Side-chain swaps in a nanobody modelled against a Nocardia NIPSNAP family protein

The starting design was a 112-residue nanobody (VHH) for which modelling found no reliable placement on its target, a NIPSNAP family protein, or possibly one domain of it, from an unclassified Nocardia.

Target sequence: MITCVVEYVIDPAEIDAFERFGRRWMDLVDRHGGTHHGYFLPSEGASDKAIALFSFASLSAYEQYRALFGVDPDFIEADRIRDESGCVLRYERTFMRPMLPDRDIN

Starting nanobody: EVQLVESGGGLVQAGGSLRLSCVASGIIISDDDMAWYRQPPGNERDWVATIYRDFILYADSVKGRFTVSRDNAKNTLYLQMNSLEPEDTATYYCWDQPNHIWGQGTLVTVSS

Here is the predicted structure of the unmutated complex.
């Protein structure tokens, strides 16, 4: 299992657009072989930092998901939200090995 | 003003090699999330490879035969294609994800 960690520098004035982008992207990851762990938005501290975490069972699963960028209409539309609003000023993507707690089914 | 221009396509026999170039103008592509795609005649566009910084991924159909590289000083993305097969015949496109820019494509024809 690999986890994609995306660290964003966002424009705080465009937080509503960033949230719309993130909601679309969470759905896209879940529909295309991944598990999204959520977006983490500014609360206290820096107003321009956000983090997204999502995982794939294998690098091969990530490659299938990645293959849709730029060609799948839903990915294109989600990217349009980000690009037209300017809500993301830059990002950094890191792949990490997850060590996650077991979850109750409650 | 902002564009990606692919070059290096052509006719090659099976087993041969080609190197494609994608030169960016009007933008700086260093460290961008970039990719190569190809569209075989009469088919949909398929993903070939992705590069983001030092992280490179390949489609299974090209692993071990194709190599992506980037020369940030020349603002250029490369695709080295070795051991070409007729199934590799396609128009090859480069794509810059952050700016949503596609190149015009360069045709690669692999004859048997």
């Amino acid at each position: 299992m690999i986890t994609c960690v995306v660290e964003y520098v966002i424009d705080p004035a465009e937080i509503d657009a960033f949230e719309r982008f993130g909601r679309r992207w969470m759905d896209l990851v879940d529909r295309h072989g991944g598990t999204h762990h959520g977006y983490f938005l500014p609360s206290e501290g820096a107003s321009d930092k956000a983090i997204a975490l999502f995982s794939f069972a294998s690098l091969s699963a990530y490659e299938q998901y990645r293959a849709l960028f730029g060609v799948d209409p839903d990915f294109i539309e989600a990217d349009r939200i980000r690009d037209e609003s300017g809500c993301v000023l830059r990002y950094e993507r890191t792949f990490m090995r997850p060590m996650l707690p077991d979850r109750d089914i409650n | 003003e902002v564009q990606l221009v692919e070059s290096g396509g052509g006719l090659v026999q099976a087993g041969g090699s080609l190197r494609l170039s994608c030169v960016a103008s009007g933008i700086i592509i260093s460290d961008d999330d970039m990719a190569w795609y190809r569209q075989p005649p009469g088919n949909e566009r398929d993903w070939v490879a992705t590069i983001y910084r030092d992280f490179i991924l390949y489609a299974d159909s090209v692993k071990g035969r194709f190599t992506v590289s980037r020369d940030n000083a020349k603002n250029t993305l490369y695709l080295q294609m070795n051991s070409l097969e007729p199934e590799d015949t396609a128009t090859y496109y480069c794509w810059d994800q952050p700016n949503h820019i596609w190149g015009q494509g360069t045709l690669v024809t692999v004859s048997s």

All structures were predicted, and every effect came from comparing modelled interfaces rather than from measurement. Residues are numbered sequentially along each chain, not by an antibody scheme. Each trial altered the parent sequence, meaning the best nanobody up to that point.

1. The first trial combined A35L in CDR1 with L57N in CDR2; neither original residue had contacts that could be trusted. The pair was predicted to be neutral. The nanobody remained unplaced, and the parent sequence was kept.

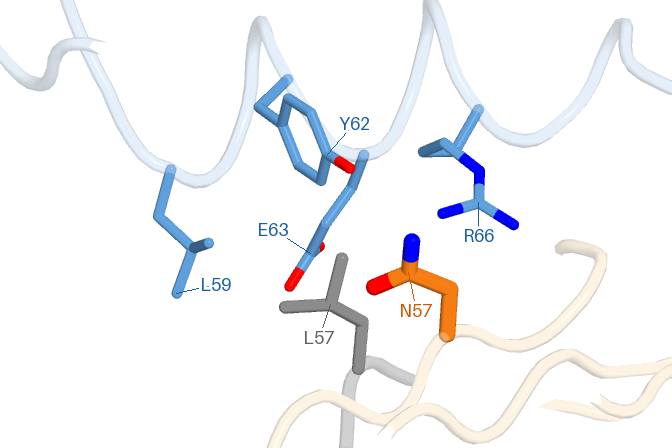
L57N near target L59, Y62, E63 and R66, with the old side chain gray, the new one orange and target residues blue. The close-ups each come from a single predicted structure, whose polar contacts are dashed; the text goes by what most predictions agree on, which may be fewer bonds.

2. D33E lengthened an acid in CDR1, while H100Q replaced a CDR3 histidine with an amide, both without known partners. The variant ranked lower and was dropped. With no dependable pose, contacts could not explain why.

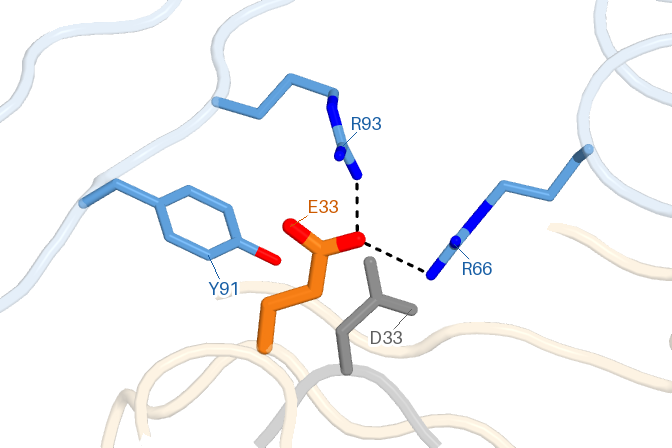
D33E with target R66, Y91 and R93.

3. D33P placed proline at the same CDR1 position, whose contacts were still undefined. The calculation disfavored it. Proline removes the charge and constrains the backbone, but no settled pose showed whether either mattered.

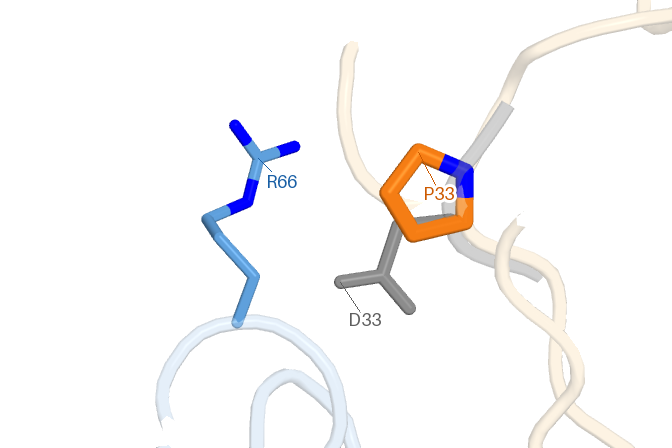
D33P near target R66, with the designs superposed.

4. F55L exchanged a CDR2 aromatic ring, with no established partner, for a smaller aliphatic group. The ranking was essentially unchanged. The placement stayed uncertain, and F55 was retained.

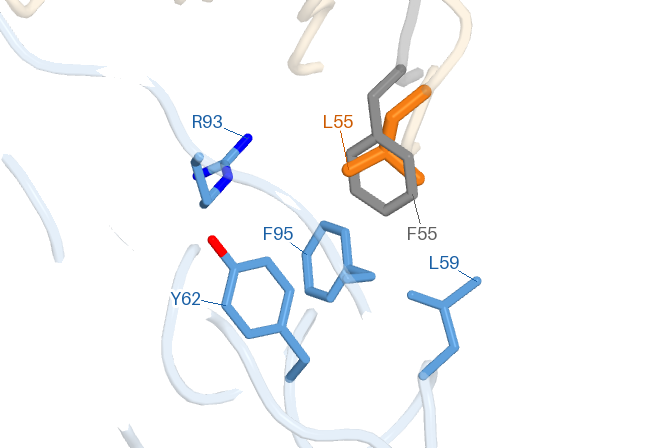
F55L with target L59, Y62, R93 and F95.

5. Y52F removed the hydroxyl from a CDR2 tyrosine whose surroundings were likewise unresolved. It was predicted to be neutral and was not adopted. Since neither design docked convincingly, this said little about the hydroxyl's value.

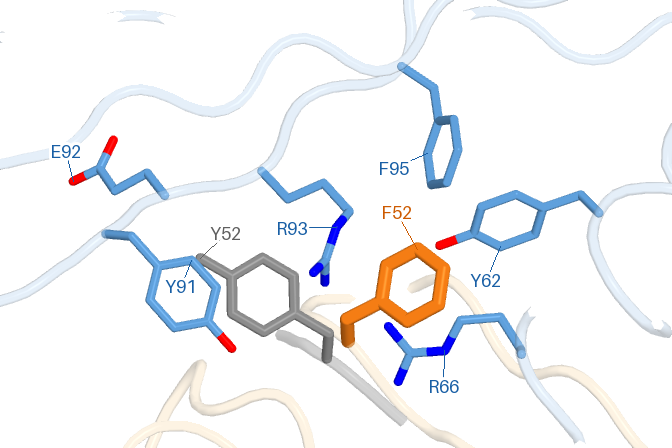
Y52F with target Y62, R66, Y91, E92, R93 and F95.

6. L57M replaced a CDR2 leucine that had no assignable contacts. The variant ranked higher and became the parent sequence. A credible pose emerged, with M57 against the target's helical L59 and Y62 and strand residue F95. The longer, unbranched methionine may have fitted this hydrophobic patch more readily than leucine or the asparagine tried earlier.

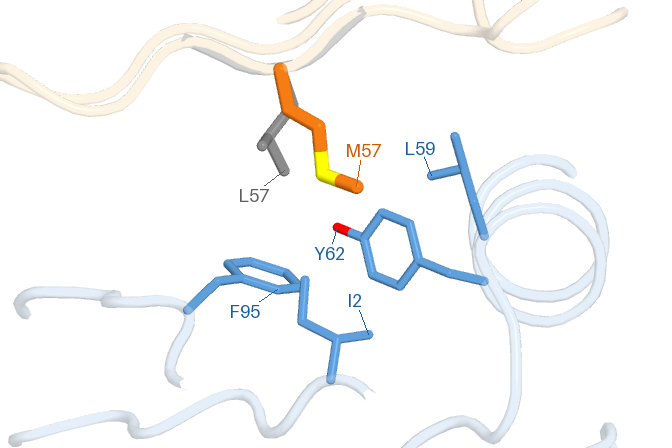
L57M with target I2, L59, Y62 and F95, the designs superposed.

7. A59M enlarged a CDR2 alanine that only grazed target E63. The swap was predicted to be strongly deleterious, and was discarded. The pose became unreliable, perhaps because there was little room for a long side chain beside the target helix.

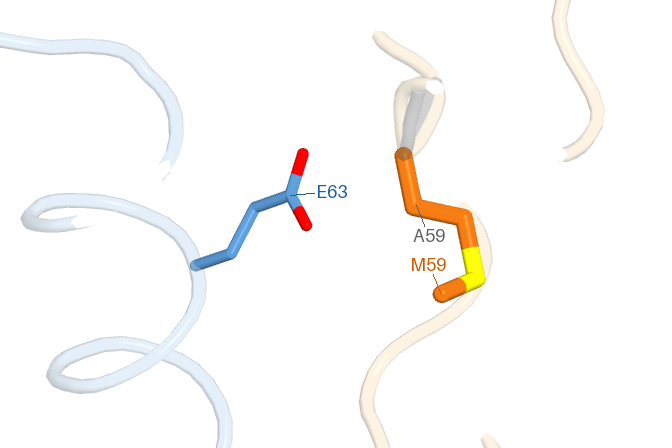
A59M near target E63, with the designs superposed.

8. D33E was now paired with H100E. D33 had formed salt bridges with target R66 and R93 and both hydrogen-bonded to and packed against Y91; H100 had hydrogen-bonded to the target's helical D79, R82 and D83. The variant ranked far lower and had no clear pose. E100 may have been repelled by the aspartates, and E33 may have overreached the arginines, but the effects were not separable.

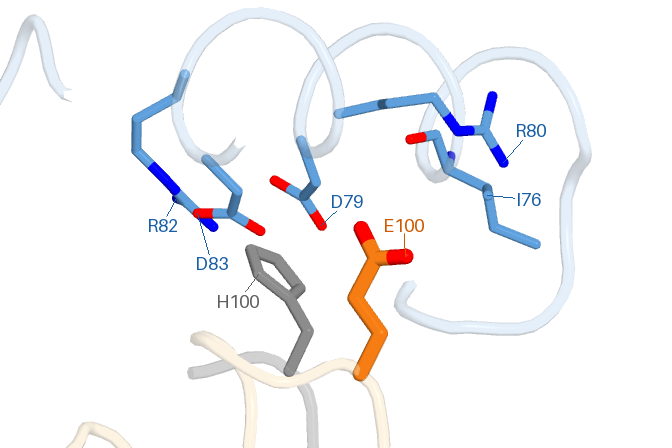
H100E with target I76, D79, R80, R82 and D83.

9. D33S and Y52F altered the aspartate bridging the target arginines and a tyrosine that lay against target Y91 and hydrogen-bonded to its backbone. Together they were expected to reduce affinity sharply. No firm placement survived. Losing the charge, the hydroxyl or both could have loosened the hold on the target strand.

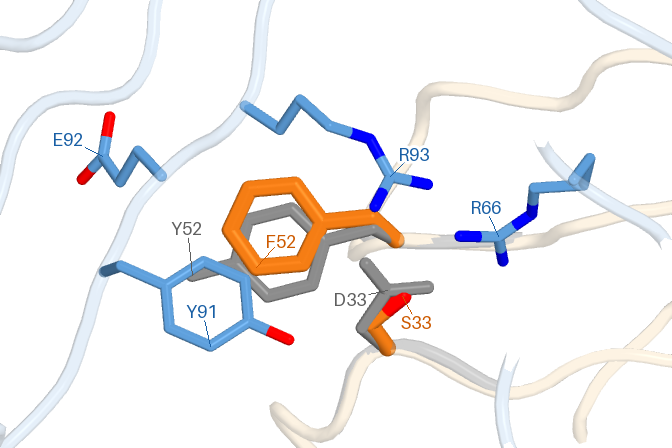
Y52F and D33S with target R66, Y91, E92 and R93, the designs superposed.

10. W95F and H100W changed two CDR3 rings. W95 had rested on target loop residue F69, and H100 had engaged target D79, R82 and D83. The variant underperformed badly in silico, leaving no trustworthy pose. Phenylalanine may have covered the loop less well, or tryptophan may have been too bulky for the histidine's polar site.

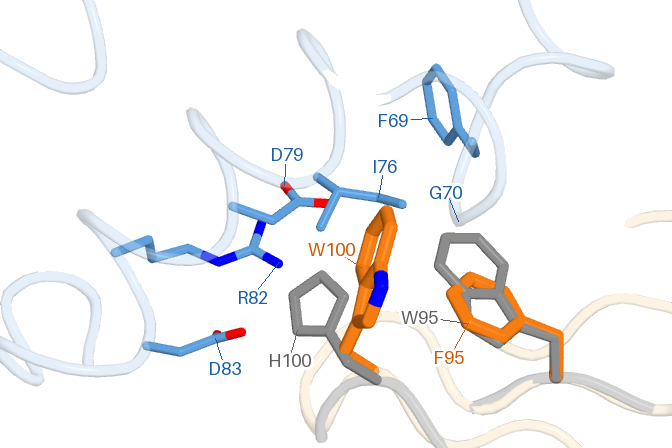
H100W and W95F with target F69, G70, I76, D79, R82 and D83, the designs superposed.

11. I56T in CDR2 accompanied Q97E in CDR3. I56 had no consistent partner, whereas Q97 hydrogen-bonded to target R66 and lay against F69. The pair ranked far higher and was carried forward. T56 also lacked a steady contact, while E97 kept F69 and formed a salt bridge with R66. Nanobody Y37, W47 and T50 gave up contacts with R66, and Y37, Y52 and F55 gained contacts with target V71, the R93 backbone and L59, respectively. Charge pairing was a plausible cause, although neither swap was tested alone.

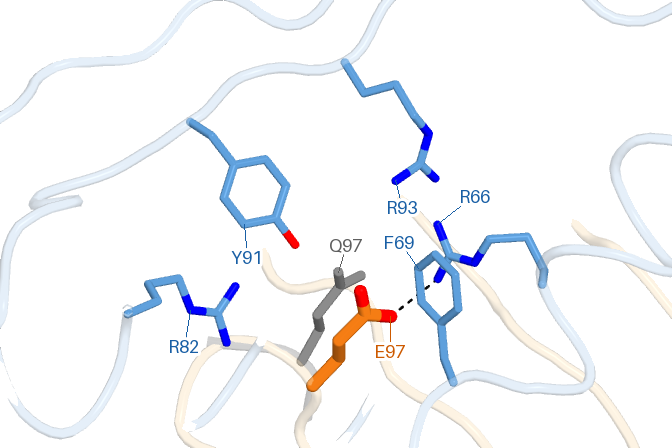
Q97E with target R66, F69, R82, Y91 and R93.

12. Y52K replaced the tyrosine that now packed against target R93 and hydrogen-bonded to its backbone. The calculation strongly disfavored it, and the parent sequence stood. The pose was no longer dependable, probably because lysine lacked the ring and brought positive charge beside an arginine.

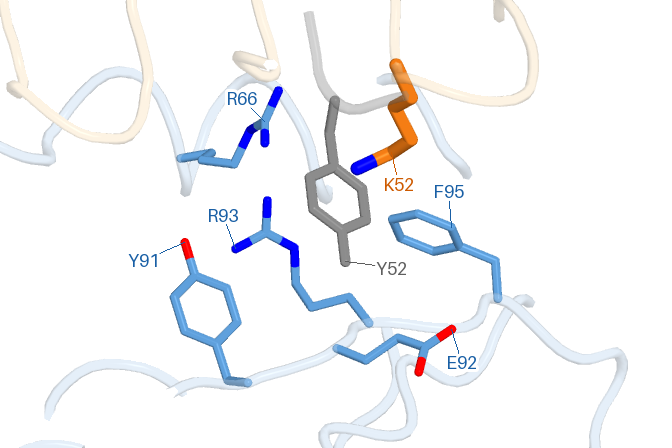
Y52K with target R66, Y91, E92, R93 and F95.

13. M57L restored the original leucine, alongside P98D in CDR3. M57 had lain against target Y62, E63 and R66; P98 had touched target Y91 and made a backbone hydrogen bond with R82. The variant ranked far lower. The nanobody shifted, with L57 meeting target L59 and F95 and D98 forming a salt bridge with R66, while nanobody D33, Y37 and W47 lost contacts with target Y91, V71 and A67, respectively. Methionine's reach or proline's rigidity may have supported the earlier arrangement.

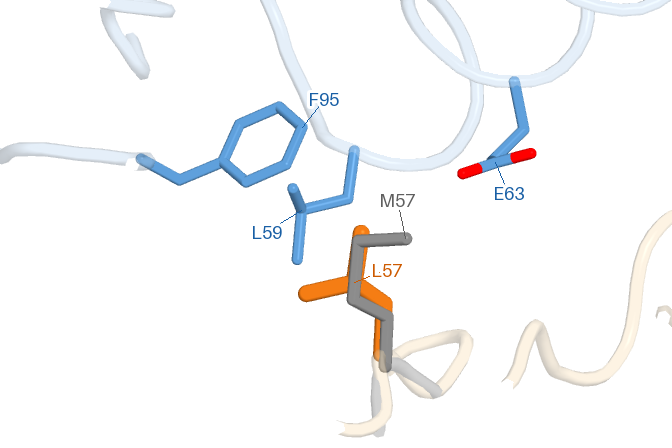
M57L with target L59, E63 and F95, the designs superposed.

14. T50N and R53K both fell in CDR2, where T50 had only brushed target R66 and R53 had formed a salt bridge with target E92. The pair outperformed the parent sequence in silico and replaced it. N50 packed against R66, and K53 kept the salt bridge while also packing against E92. Nanobody Y37 gained a hydrogen bond to R66, and E97 traded its R66 salt bridge for a hydrogen bond to target Y91, which D33 lost. Closer packing may have helped, though neither swap could be credited individually.

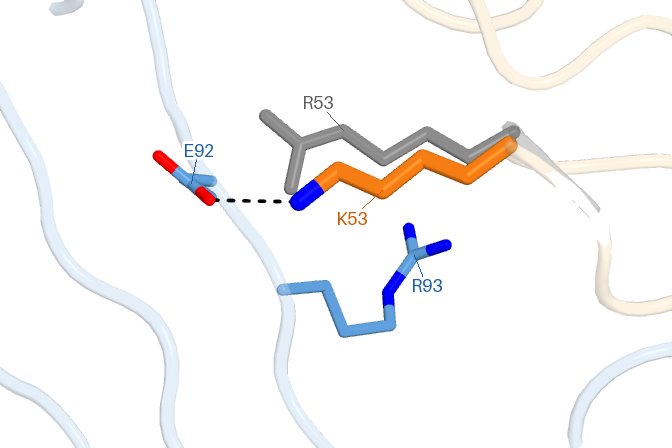
R53K with target E92 and R93.

15. K53P removed the lysine paired with target E92. It was expected to reduce affinity greatly and was rejected. No convincing pose remained. Unlike arginine or lysine, proline could not pair with the acid, and it may also have distorted CDR2.

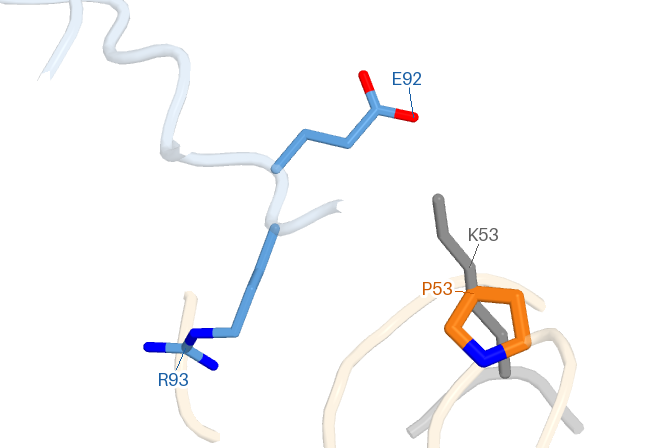
K53P with target E92 and R93.

16. F55I and M57E changed the CDR2 residues that covered target L59 and F95, and target Y62 and E63, respectively. The combination was predicted to be strongly deleterious. I55 scarcely reached F95, while E57 kept methionine's partners, placing an acid against E63. Nanobody K53 lost its packing on target E92, and E97 paired with target R82 but approached the like-charged D79. Reduced hydrophobic cover and repulsion were both plausible causes.

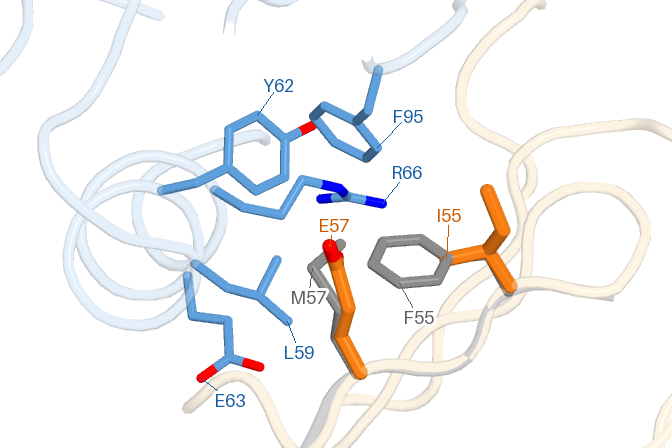
M57E and F55I with target L59, Y62, E63, R66 and F95.

17. N50E and K53L replaced the asparagine resting on target R66 and the lysine paired with target E92. The variant ranked far lower and was set aside. E50 formed salt bridges with target R66 and R93, but L53 found no stable partner, and nanobody E97 again lay near target D79 and R82. The new bridges, to arginines already served by nanobody D33, may not have offset the loss at E92.

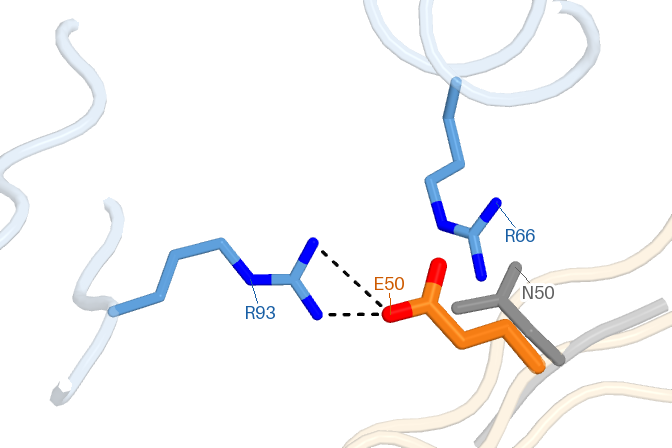
N50E with target R66 and R93.

The best design overall came from trial 14 and carried T50N, R53K, I56T, L57M and Q97E. It ranked far higher than the start and had a confidently modelled interface.

Final nanobody: EVQLVESGGGLVQAGGSLRLSCVASGIIISDDDMAWYRQPPGNERDWVANIYKDFTMYADSVKGRFTVSRDNAKNTLYLQMNSLEPEDTATYYCWDEPNHIWGQGTLVTVSS

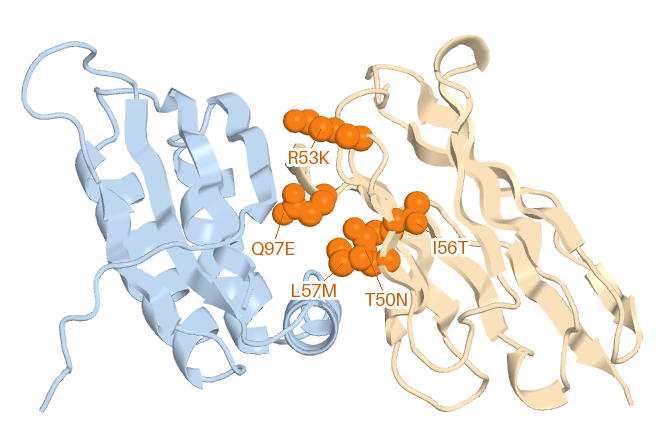
The final complex, with the target pale blue, the nanobody pale orange and side chains differing from the start as orange spheres.

The predictions favored a binder spanning the target's helices, strand and loop. Single swaps supported methionine at nanobody position 57 against target Y62 and E63, a small residue at 59, tyrosine over lysine at 52 beside target R93, and a basic residue over proline at 53 opposite target E92.

Paired swaps gave less direct support for aspartate at 33 between target R66 and R93, asparagine at 50, phenylalanine at 55 over target L59 and F95, and threonine at 56. In CDR3 they favored tryptophan at 95 and glutamate at 97 against target F69, proline at 98, and histidine at 100 facing target D79, R82 and D83. Framework residues Y37, R45, W47 and W102 added modelled packing around target A67, G70 and V71, but were never varied.

The calculations disfavored variants that added bulk at 59 or 100, put acids against the target's acidic residues, or gave up the pairing with E92. New salt bridges did not rescue designs that lost established contacts elsewhere.